The target is a bacterial DUF6697 domain-containing protein: MFSVGHVYTRDEIGNQVGGSKQTYLPTCGGMVVAACLTKDLNPLAPRVILCGTPPMVARAGDILARQTEAIPVFVKLDVNRWEYHGHFRPKASYTSGLEFERLVDGSGRARSDVTRAVVLEPITAA

The starting antibody Fv, with VH and VL each numbered sequentially, is: VH: QVQLVQSGAEVKKPGASVKVSCKASGYTFTDYFMHWVRQAPGQGLEWMGYIRIKSGSTKYNEKFKGKATMTSDTSASTAYMELSSLRSDDTAVYYCARGPLGIGLYFAYWGQGTTVTVSS VL: DIVMTQSPSTLSASVGDRVTITCKASQSVYGVYAWYQQKPGKAPKLLISDETGLASGVPSRFSGSGSGTEFTLTISSLQPDDFATYFCQQALFYPTTFGQGTKLEIK

The two are predicted to dock like this:
């Protein structure tokens, strides 16, 4: 169980949720189980995840876009220090068009570096 | 404590240019974007664009492309915005602003504003 | 660009009143918004964002709510310090855009 604003290591995250301890969208059992995001690649975290171009990275984004299950979202503060921002559900996903362009342009990343933008909605936990 | 201190008011004639500075302190300057926001007299707020301090890359609101040029000097922890070919409708208060986390499009920290007046 | 339309443009109210300012986005912004207070001659001050709720040092009489296209700022009991101009912002889509402002005046 994670507490909002608390800091965790990738080992601690991976031991709780499963999946890879290295990728930004670890998968387990055919689902994305967490988001571990850097500000450089995902400056709109925790509300937007920008998925890169390498095939495995893009595939994880496609899985996330299709799932209804919420995931814990972490933002990197420093080497192996990941701040928990809460659980978020995928709400919308864009691979092209005006909304895609507006989400990528707001991030400062080149459009050619991004295959998908996923908009997340926070879970109203209690 | 995060602080953004802007250069003083400017009075310019049409056709001139002006360069506004925004000196940052209280945080790691290169870790954040710097945004610029315009407010014409009696009007609302308009986002003009940002500079990503770490790389120097910029993104401009289409309305201000060709008008505004955003730069920075990391050794001085200072961001700049230059307005070229000034017209009377460029008369406004210009703010620099920074988000609370990441590059964020929310602005928790604002400079005090720089009034630029363009008159013949 | 996403147009943010505030209503009302001007609001007259008395100390102790409950006031509500509304902002409507021209398309869904998925609840990603902010509210700012601005006093004459001063920079805007962040009051509320969807990420943090109330900004640091903002009194609990301020509250915000929002959905895809509609956002409200509520002041539960007006104080003399609250007479100012208020701006909403959508903070999801490039370019980020602000409402035209609501001037809150003393009655």
């Amino acid at each position: 169980m994670f507490s909002v604003g608390h800091v965790y290591t990738r080992d601690e995250i991976g031991n709780q949720v499963g999946g890879s301890k290295q990728t930004y969208l670890p998968t387990c059992g055919g689902m994305v189980v967490a988001a571990c995001l850097t500000k450089d690649l995902n400056p709109l975290a925790p509300r937007v995840i920008l998925c890169g171009t390498p095939p495995m990275v893009a595939r994880a984004g496609d899985i996330l876009a299709r799932q209804t299950e919420a995931i814990p979202v972490f933002v990197k503060l420093d080497v192996n220090r990941w701040e928990y921002h809460g659980h978020f559900r995928p709400k919308a996903s864009y691979t092209s068009g005006l909304e895609f362009e507006r989400l990528v342009d707001g991030s400062g990343r080149a459009r050619s570096d991004v295959t998908r933008a996923v908009v997340l909605e926070p879970i109203t936990a209690a | 404590q995060v602080q953004l201190v802007q250069s003083g008011a400017e009075v310019k004639k049409p056709g001139a240019s002006v360069k506004v500075s925004c000196k940052a302190s209280g945080y790691t300057f290169t870790d954040y974007f710097m945004h610029w926001v315009r407010q014409a007299p009696g009007q609302g707020l308009e986002w003009m664009g940002y500079i990503r301090i770490k790389s120097g890359s910029t993104k401009y609101n289409e309305k201000f492309k060709g008008k505004a040029t955003m730069t920075s000097d990391t050794s001085a922890s200072t961001a700049y915005m230059e307005l070229s070919s000034l017209r009377s409708d460029d008369t406004a208060v210009y703010y620099c602003a920074r988000g609370p986390l990441g590059i964020g499009l929310y602005f928790a920290y604002w400079g005090q504003g720089t009034t630029v007046t363009v008159s013949s | 660009d996403i147009v943010m339309t505030q209503s009302p443009s001007t609001l007259s109210a008395s100390v102790g009143d409950r006031v509500t300012i509304t902002c409507k986005a021209s398309q869904s912004v998925y609840g990603v918004y902010a509210w700012y207070q601005q006093k004459p001659g001063k920079a805007p001050k962040l009051l509320i964002s969807d990420e943090t709720g109330l900004a640091s040092g903002v009194p609990s009489r301020f509250s915000g709510s929002g959905s895809g296209t509609e956002f409200t700022l509520t002041i539960s009991s007006l104080q003399p310090d609250d007479f100012a101009t208020y701006f909403c912002q959508q903070a999801l889509f490039y370019p980020t855009t602000f409402g035209q402002g609501t001037k809150l005046e003393i009655k």

All structures and binding effects described here are predicted by computation, not measured.

VH Ile103 rests against target Pro43. VL Tyr30 contacts target Lys91, Ala92 and Val119, and hydrogen-bonds to target Tyr94 and, through its backbone, Arg47. Is a mutant with VH I103Y and VL Y30D worth synthesizing for tighter binding?

No, it is predicted to bind far worse, so the starting design remains the baseline. No reliable binding pose emerges. Aspartate may be too short and polar to replace the ring, but either substitution could be responsible.

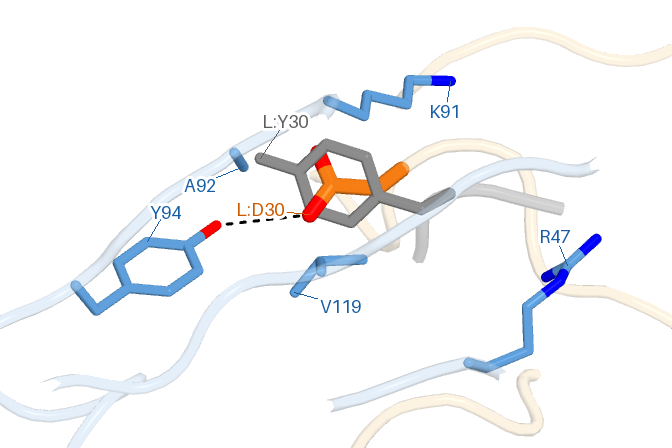
VL Y30D is shown with the old side chain gray, the new one orange, and target Arg47, Lys91, Tyr94 and Val119 blue. The close-ups each come from a single predicted structure, whose polar contacts are dashed; the description keeps to bonds found in a majority of the models.

In CDR-L3, VL Leu92 touches target Leu103, and VL Phe93 lies against target Glu99, Arg102 and Leu103. If VL L92H and F93R are introduced, is binding predicted to drop?

Yes, sharply, and the baseline stays. The mutant cannot be placed with confidence, perhaps because polar side chains cover this helix's leucine poorly and arginine repels target Arg102.

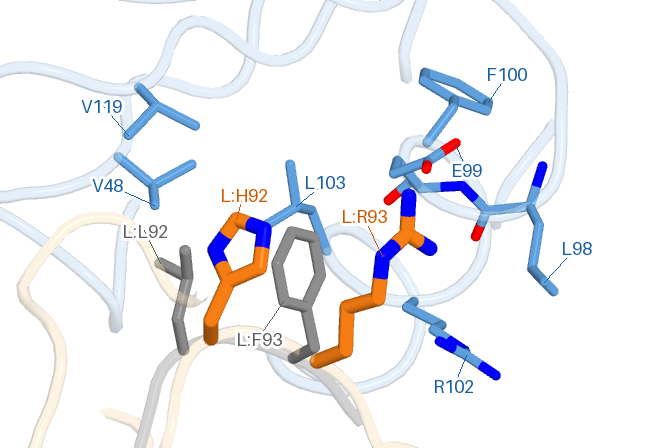
VL L92H and F93R are overlaid on the baseline pose beside target Glu99, Arg102 and Leu103.

VL Gln27 hydrogen-bonds to target Arg102, on the helix that VL Phe93 covers. How do VL Q27R and F93E affect the thermodynamic favorability of binding?

It falls steeply in the prediction, and neither is kept. The pose is uncertain, but plausible costs are lost aromatic packing and like charges near target Arg102 and Glu99.

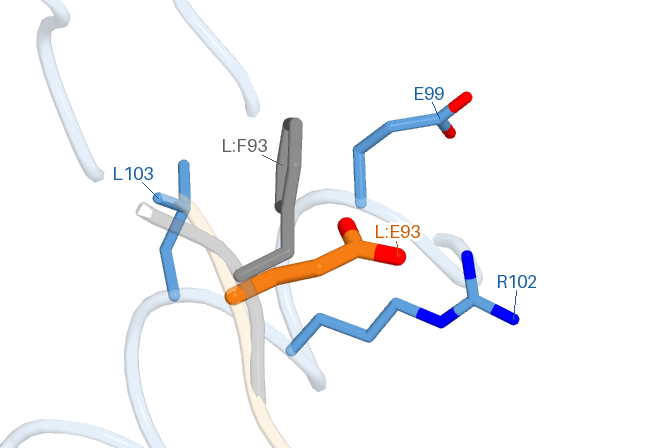
VL F93E is overlaid on the baseline pose beside target Glu99, Arg102 and Leu103.

VH Asp31 has no steady partner, while VH Leu105 touches target Leu44. Is binding impaired by VH D31Y and L105R?

Not at all; predicted binding is enhanced, and this mutant becomes the baseline. VH Tyr31 meets target Leu77 and Asp78, and its backbone bonds to Lys39. VH Arg105 still touches target Leu44 and hydrogen-bonds to the backbone of Pro43, Leu44 and Ala45, plausibly because arginine combines a greasy stem with a tip suited to carbonyls. The pose shifts, exchanging VH Lys59's salt bridge to target Asp105 for one from VH Lys54 to target Asp78. This mutant alone cannot divide the credit.

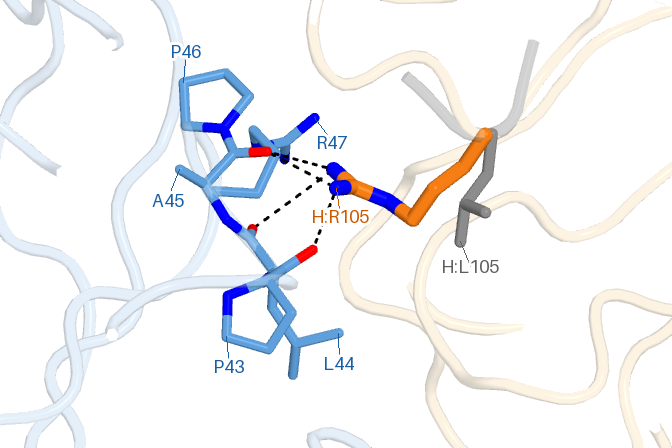
VH L105R appears by target Pro43 through Arg47, with the old binder overlaid on the new pose.

VH Arg52 leans on target Lys39 and forms a salt bridge with Asp40, while VL Leu92 only grazes target Leu44, Arg47 and Val48. Should VH R52Y with VL L92I be considered a gain-of-binding mutant?

Yes, it gains predicted binding, and both substitutions join the baseline. VH Tyr52 keeps the Lys39 contact without the salt bridge, and VL Ile92 settles against target Leu44. Less positive charge beside the lysine, a closer hydrophobic fit, or both may account for the gain.

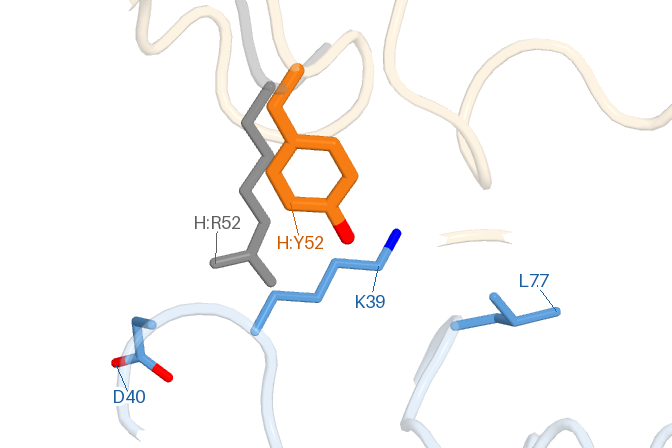
VH R52Y is shown with target Lys39, Asp40 and Leu77.

VH Arg105 now bonds to the backbone of target Pro43, and VL Ile92 contacts target Leu44. Is the mutant with VH R105L and VL I92L a stronger binder?

No, it is modelled as weaker and is set aside. VH Leu105 finds no steady partner, and VL Leu92 just brushes target Leu44, Arg47 and Val48. A looser hold on this loop is the likely cost.

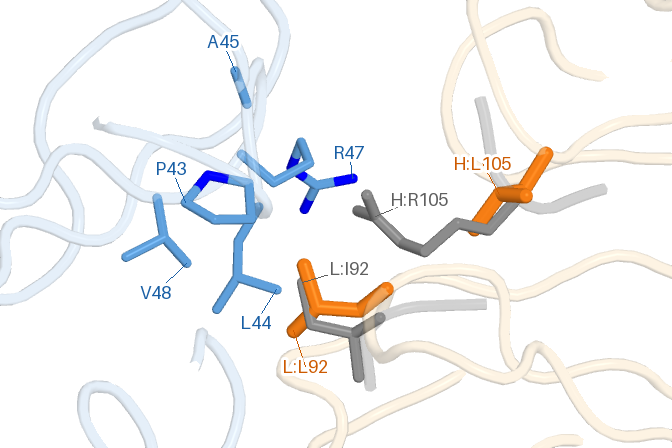
VL I92L and VH R105L are shown with target Pro43, Leu44, Ala45, Arg47 and Val48.

VH Tyr31 lies against target Leu77 and Asp78, its backbone bonded to Lys39. The backbone of VH Gly102 bonds to target Lys39 and Glu83. Is VH Y31R with G102L worth making?

No, it is expected to bind far worse, and the baseline holds. There is no dependable pose to inspect. Arginine might repel target Arg81, or leucine might crowd the polar site around the glycine.

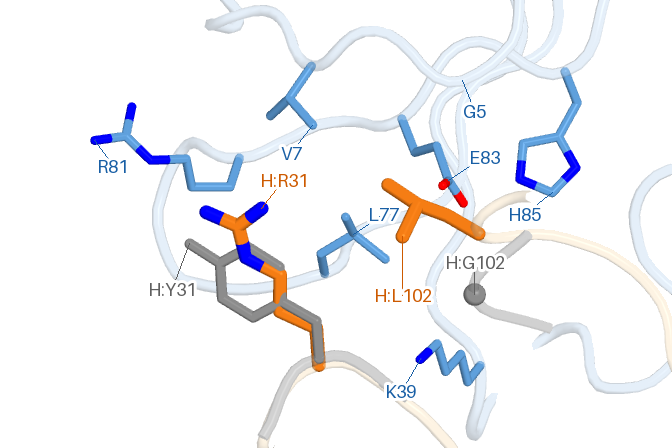
VH Y31R and G102L are overlaid on the baseline pose near target Lys39, Leu77, Arg81 and Glu83.

Suppose VH Y31D alone removes that ring from target Leu77 and Asp78. Is binding predicted to drop?

No, it is predicted to stay about level, and the baseline keeps tyrosine. VH Asp31 retains the contacts with target Lys39 and Leu77, and a salt bridge to Arg81 may offset its closeness to negative Asp78. This suggests that VH L105R supplies most of the earlier paired gain.

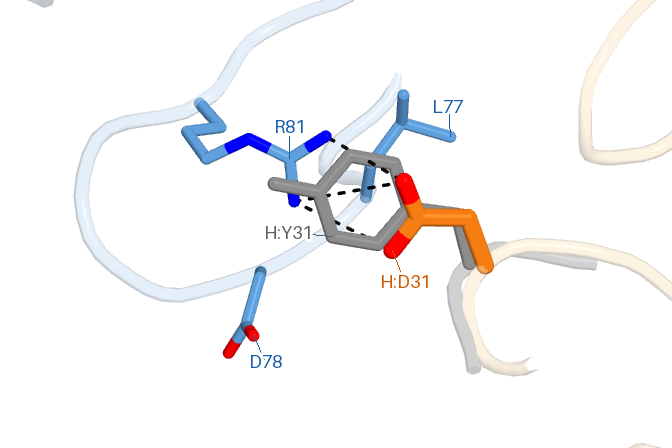
VH Y31D is shown with target Leu77, Asp78 and Arg81.

VL Gly31 hydrogen-bonds through its backbone to target Arg47. How does VL G31E affect the favorability of binding?

Computed favorability is essentially unaffected, so glycine stays. The glutamate only skims target Arg47 and Lys91, which suggests that nearby opposite charges offer little without a firm pairing.

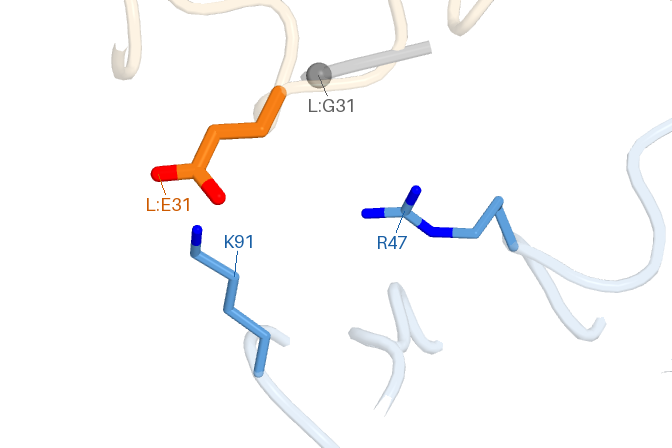
VL G31E is shown with target Arg47 and Lys91.

VL Val32 sits against target Arg47. Is binding impaired by VL V32D?

No, predicted binding is preserved, and the baseline is unchanged. The aspartate keeps the contact and adds a salt bridge to Arg47. The cost of stripping water from the charges may cancel the benefit, as may the loss of CDR-H3 hydrogen bonds to target Lys39 and Pro43.

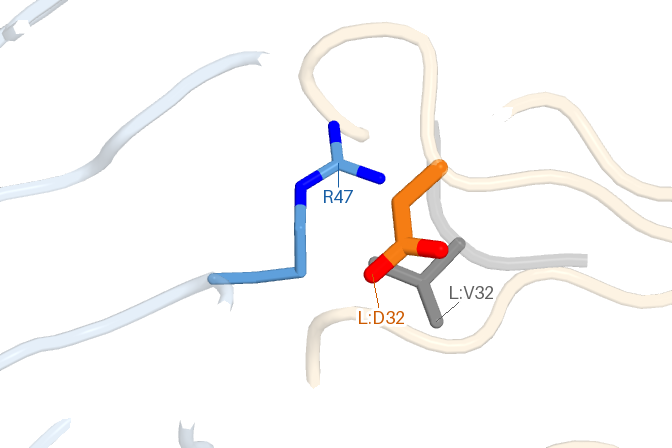
VL V32D is shown with target Arg47.

VH Tyr52 touches target Lys39. VL Tyr30 covers target Leu103 and Val119, bonding to Glu99 and, by its backbone, Arg47. Does VH Y52L with VL Y30A count as a gain-of-binding mutant?

No, it loses predicted binding and is dropped. VH Leu52 contacts target Lys39 and Asp40, whereas VL Ala30 keeps only the backbone bond. The missing VL ring seems the likelier cause, although it is not tested alone.

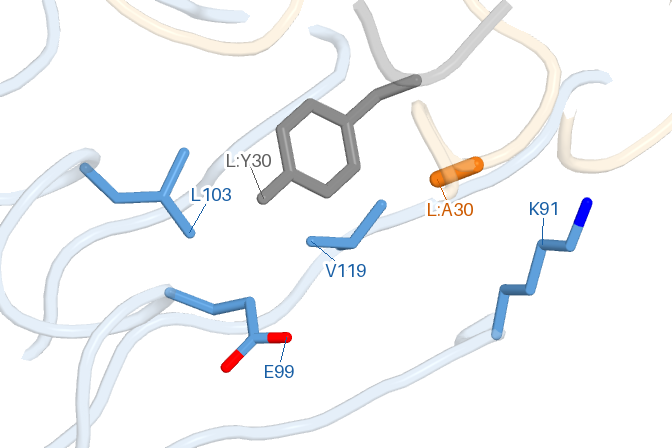
VL Y30A is shown with target Lys91, Glu99, Leu103 and Val119.

VH Tyr31 engages target Lys39, Leu77 and Asp78, and VH Arg105 holds the backbone of target Pro43. Do VH Y31N and R105L make a stronger binder?

No, the prediction is a much weaker one, and the baseline stands. VH Asn31 keeps only its backbone bond to target Lys39, and VH Leu105 touches target Leu44. The pose shifts, and VH Lys54 loses its salt bridge to target Asp78. Loosening two sites together may unsettle the wider VH interface.

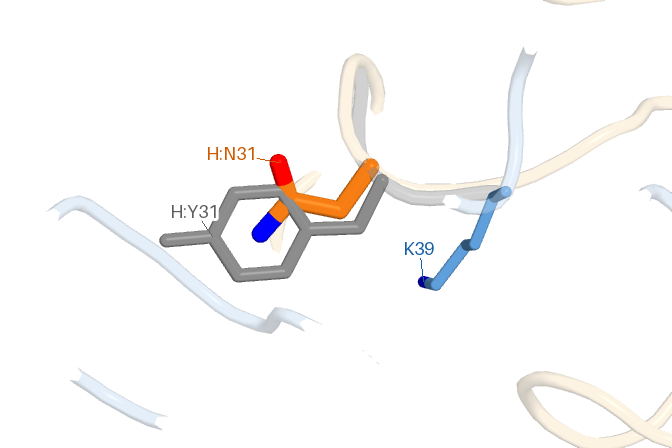
VH Y31N appears by target Lys39, with the old binder overlaid on the new pose.

VL Gly31 bonds through its backbone to target Arg47, on the loop that VH Arg105 holds at Pro43. Is VH R105L with VL G31F worth synthesizing?

No, its computed binding is far worse, and neither substitution is kept. VL Phe31 spreads over target Lys91 and Val119 through Pro122, but VH Leu105 has no steady contact. The pose moves, and VL Tyr30 loses contacts with target Arg47 and Leu103. The new packing apparently cannot make up for the arginine, and may itself displace the binder.

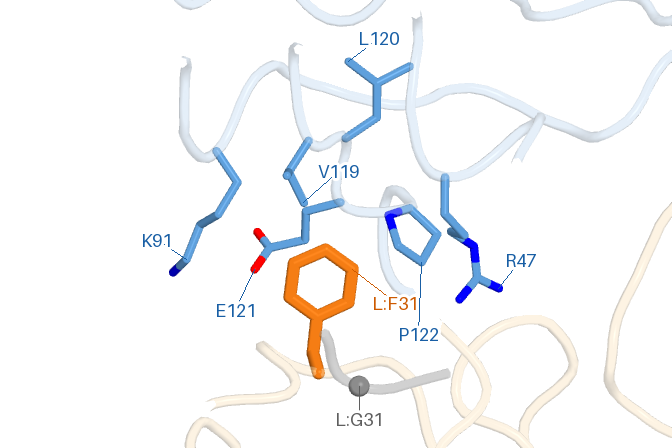
VL G31F is shown with target Arg47, Lys91 and Val119 through Pro122.

VH Gly102 reaches target Lys39 and Glu83 with its backbone alone. If VH G102S is introduced, is binding predicted to drop?

No, it is predicted to rise, and serine enters the baseline. Its hydroxyl hydrogen-bonds to both residues, while the backbone bond to Glu83 remains. Serine is probably small enough to fit while adding a polar group that both charged neighbors can use.

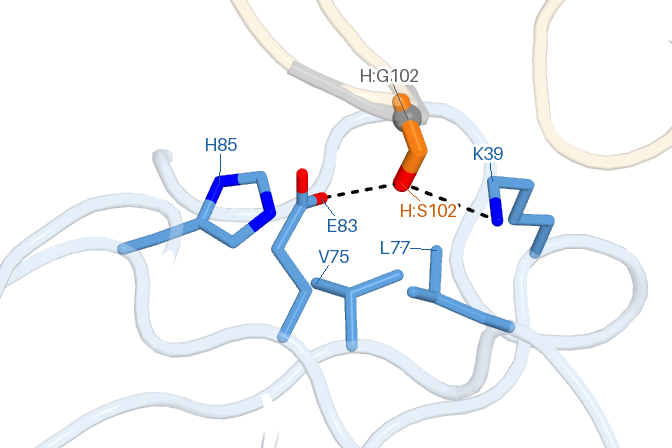
VH G102S is shown with target Lys39, Val75, Leu77, Glu83 and His85.

The best design of the series, predicted to bind far better than the start, carries VH D31Y, R52Y, G102S and L105R with VL L92I: VH: QVQLVQSGAEVKKPGASVKVSCKASGYTFTYYFMHWVRQAPGQGLEWMGYIYIKSGSTKYNEKFKGKATMTSDTSASTAYMELSSLRSDDTAVYYCARGPLSIGRYFAYWGQGTTVTVSS VL: DIVMTQSPSTLSASVGDRVTITCKASQSVYGVYAWYQQKPGKAPKLLISDETGLASGVPSRFSGSGSGTEFTLTISSLQPDDFATYFCQQAIFYPTTFGQGTKLEIK

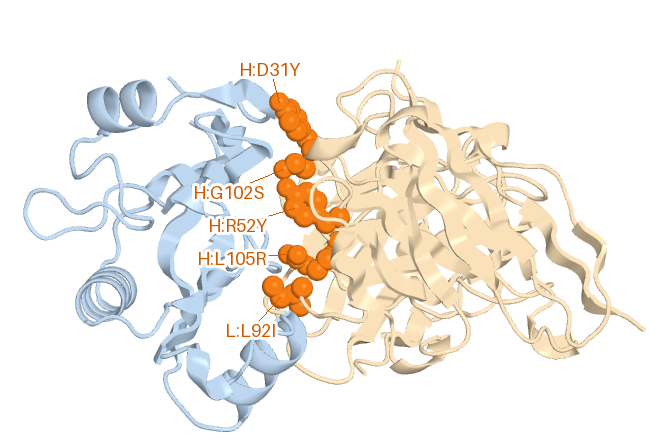
The whole final complex is shown with the target pale blue, the binder pale orange, and side chains that differ from the start as orange spheres.

Against this target, the predictions favor a CDR-H3 with small, polar VH Ser102 bonding to target Lys39 and Glu83, and long VH Arg105 bonding to the target backbone at Pro43 and Leu44. Hydrophobic VH Leu101 and Ile103 supply packing alongside. VH position 31 accepts tyrosine or aspartate, and VH Tyr52 and VL Ile92 are favored as a pair. Aromatic rings appear preferred at VL position 30, against target Tyr94 and Val119, and at VL position 93, against target Arg102 and Leu103.

Extra acids at VL position 31 or 32 bring no clear predicted gain near target Arg47, which pairs with VL Asp50 and Glu51 in the final model. The predictions discourage leucine at VH position 105, bulk at VH position 102, and small or charged replacements for the two VL rings, though each of these warnings rests on paired substitutions.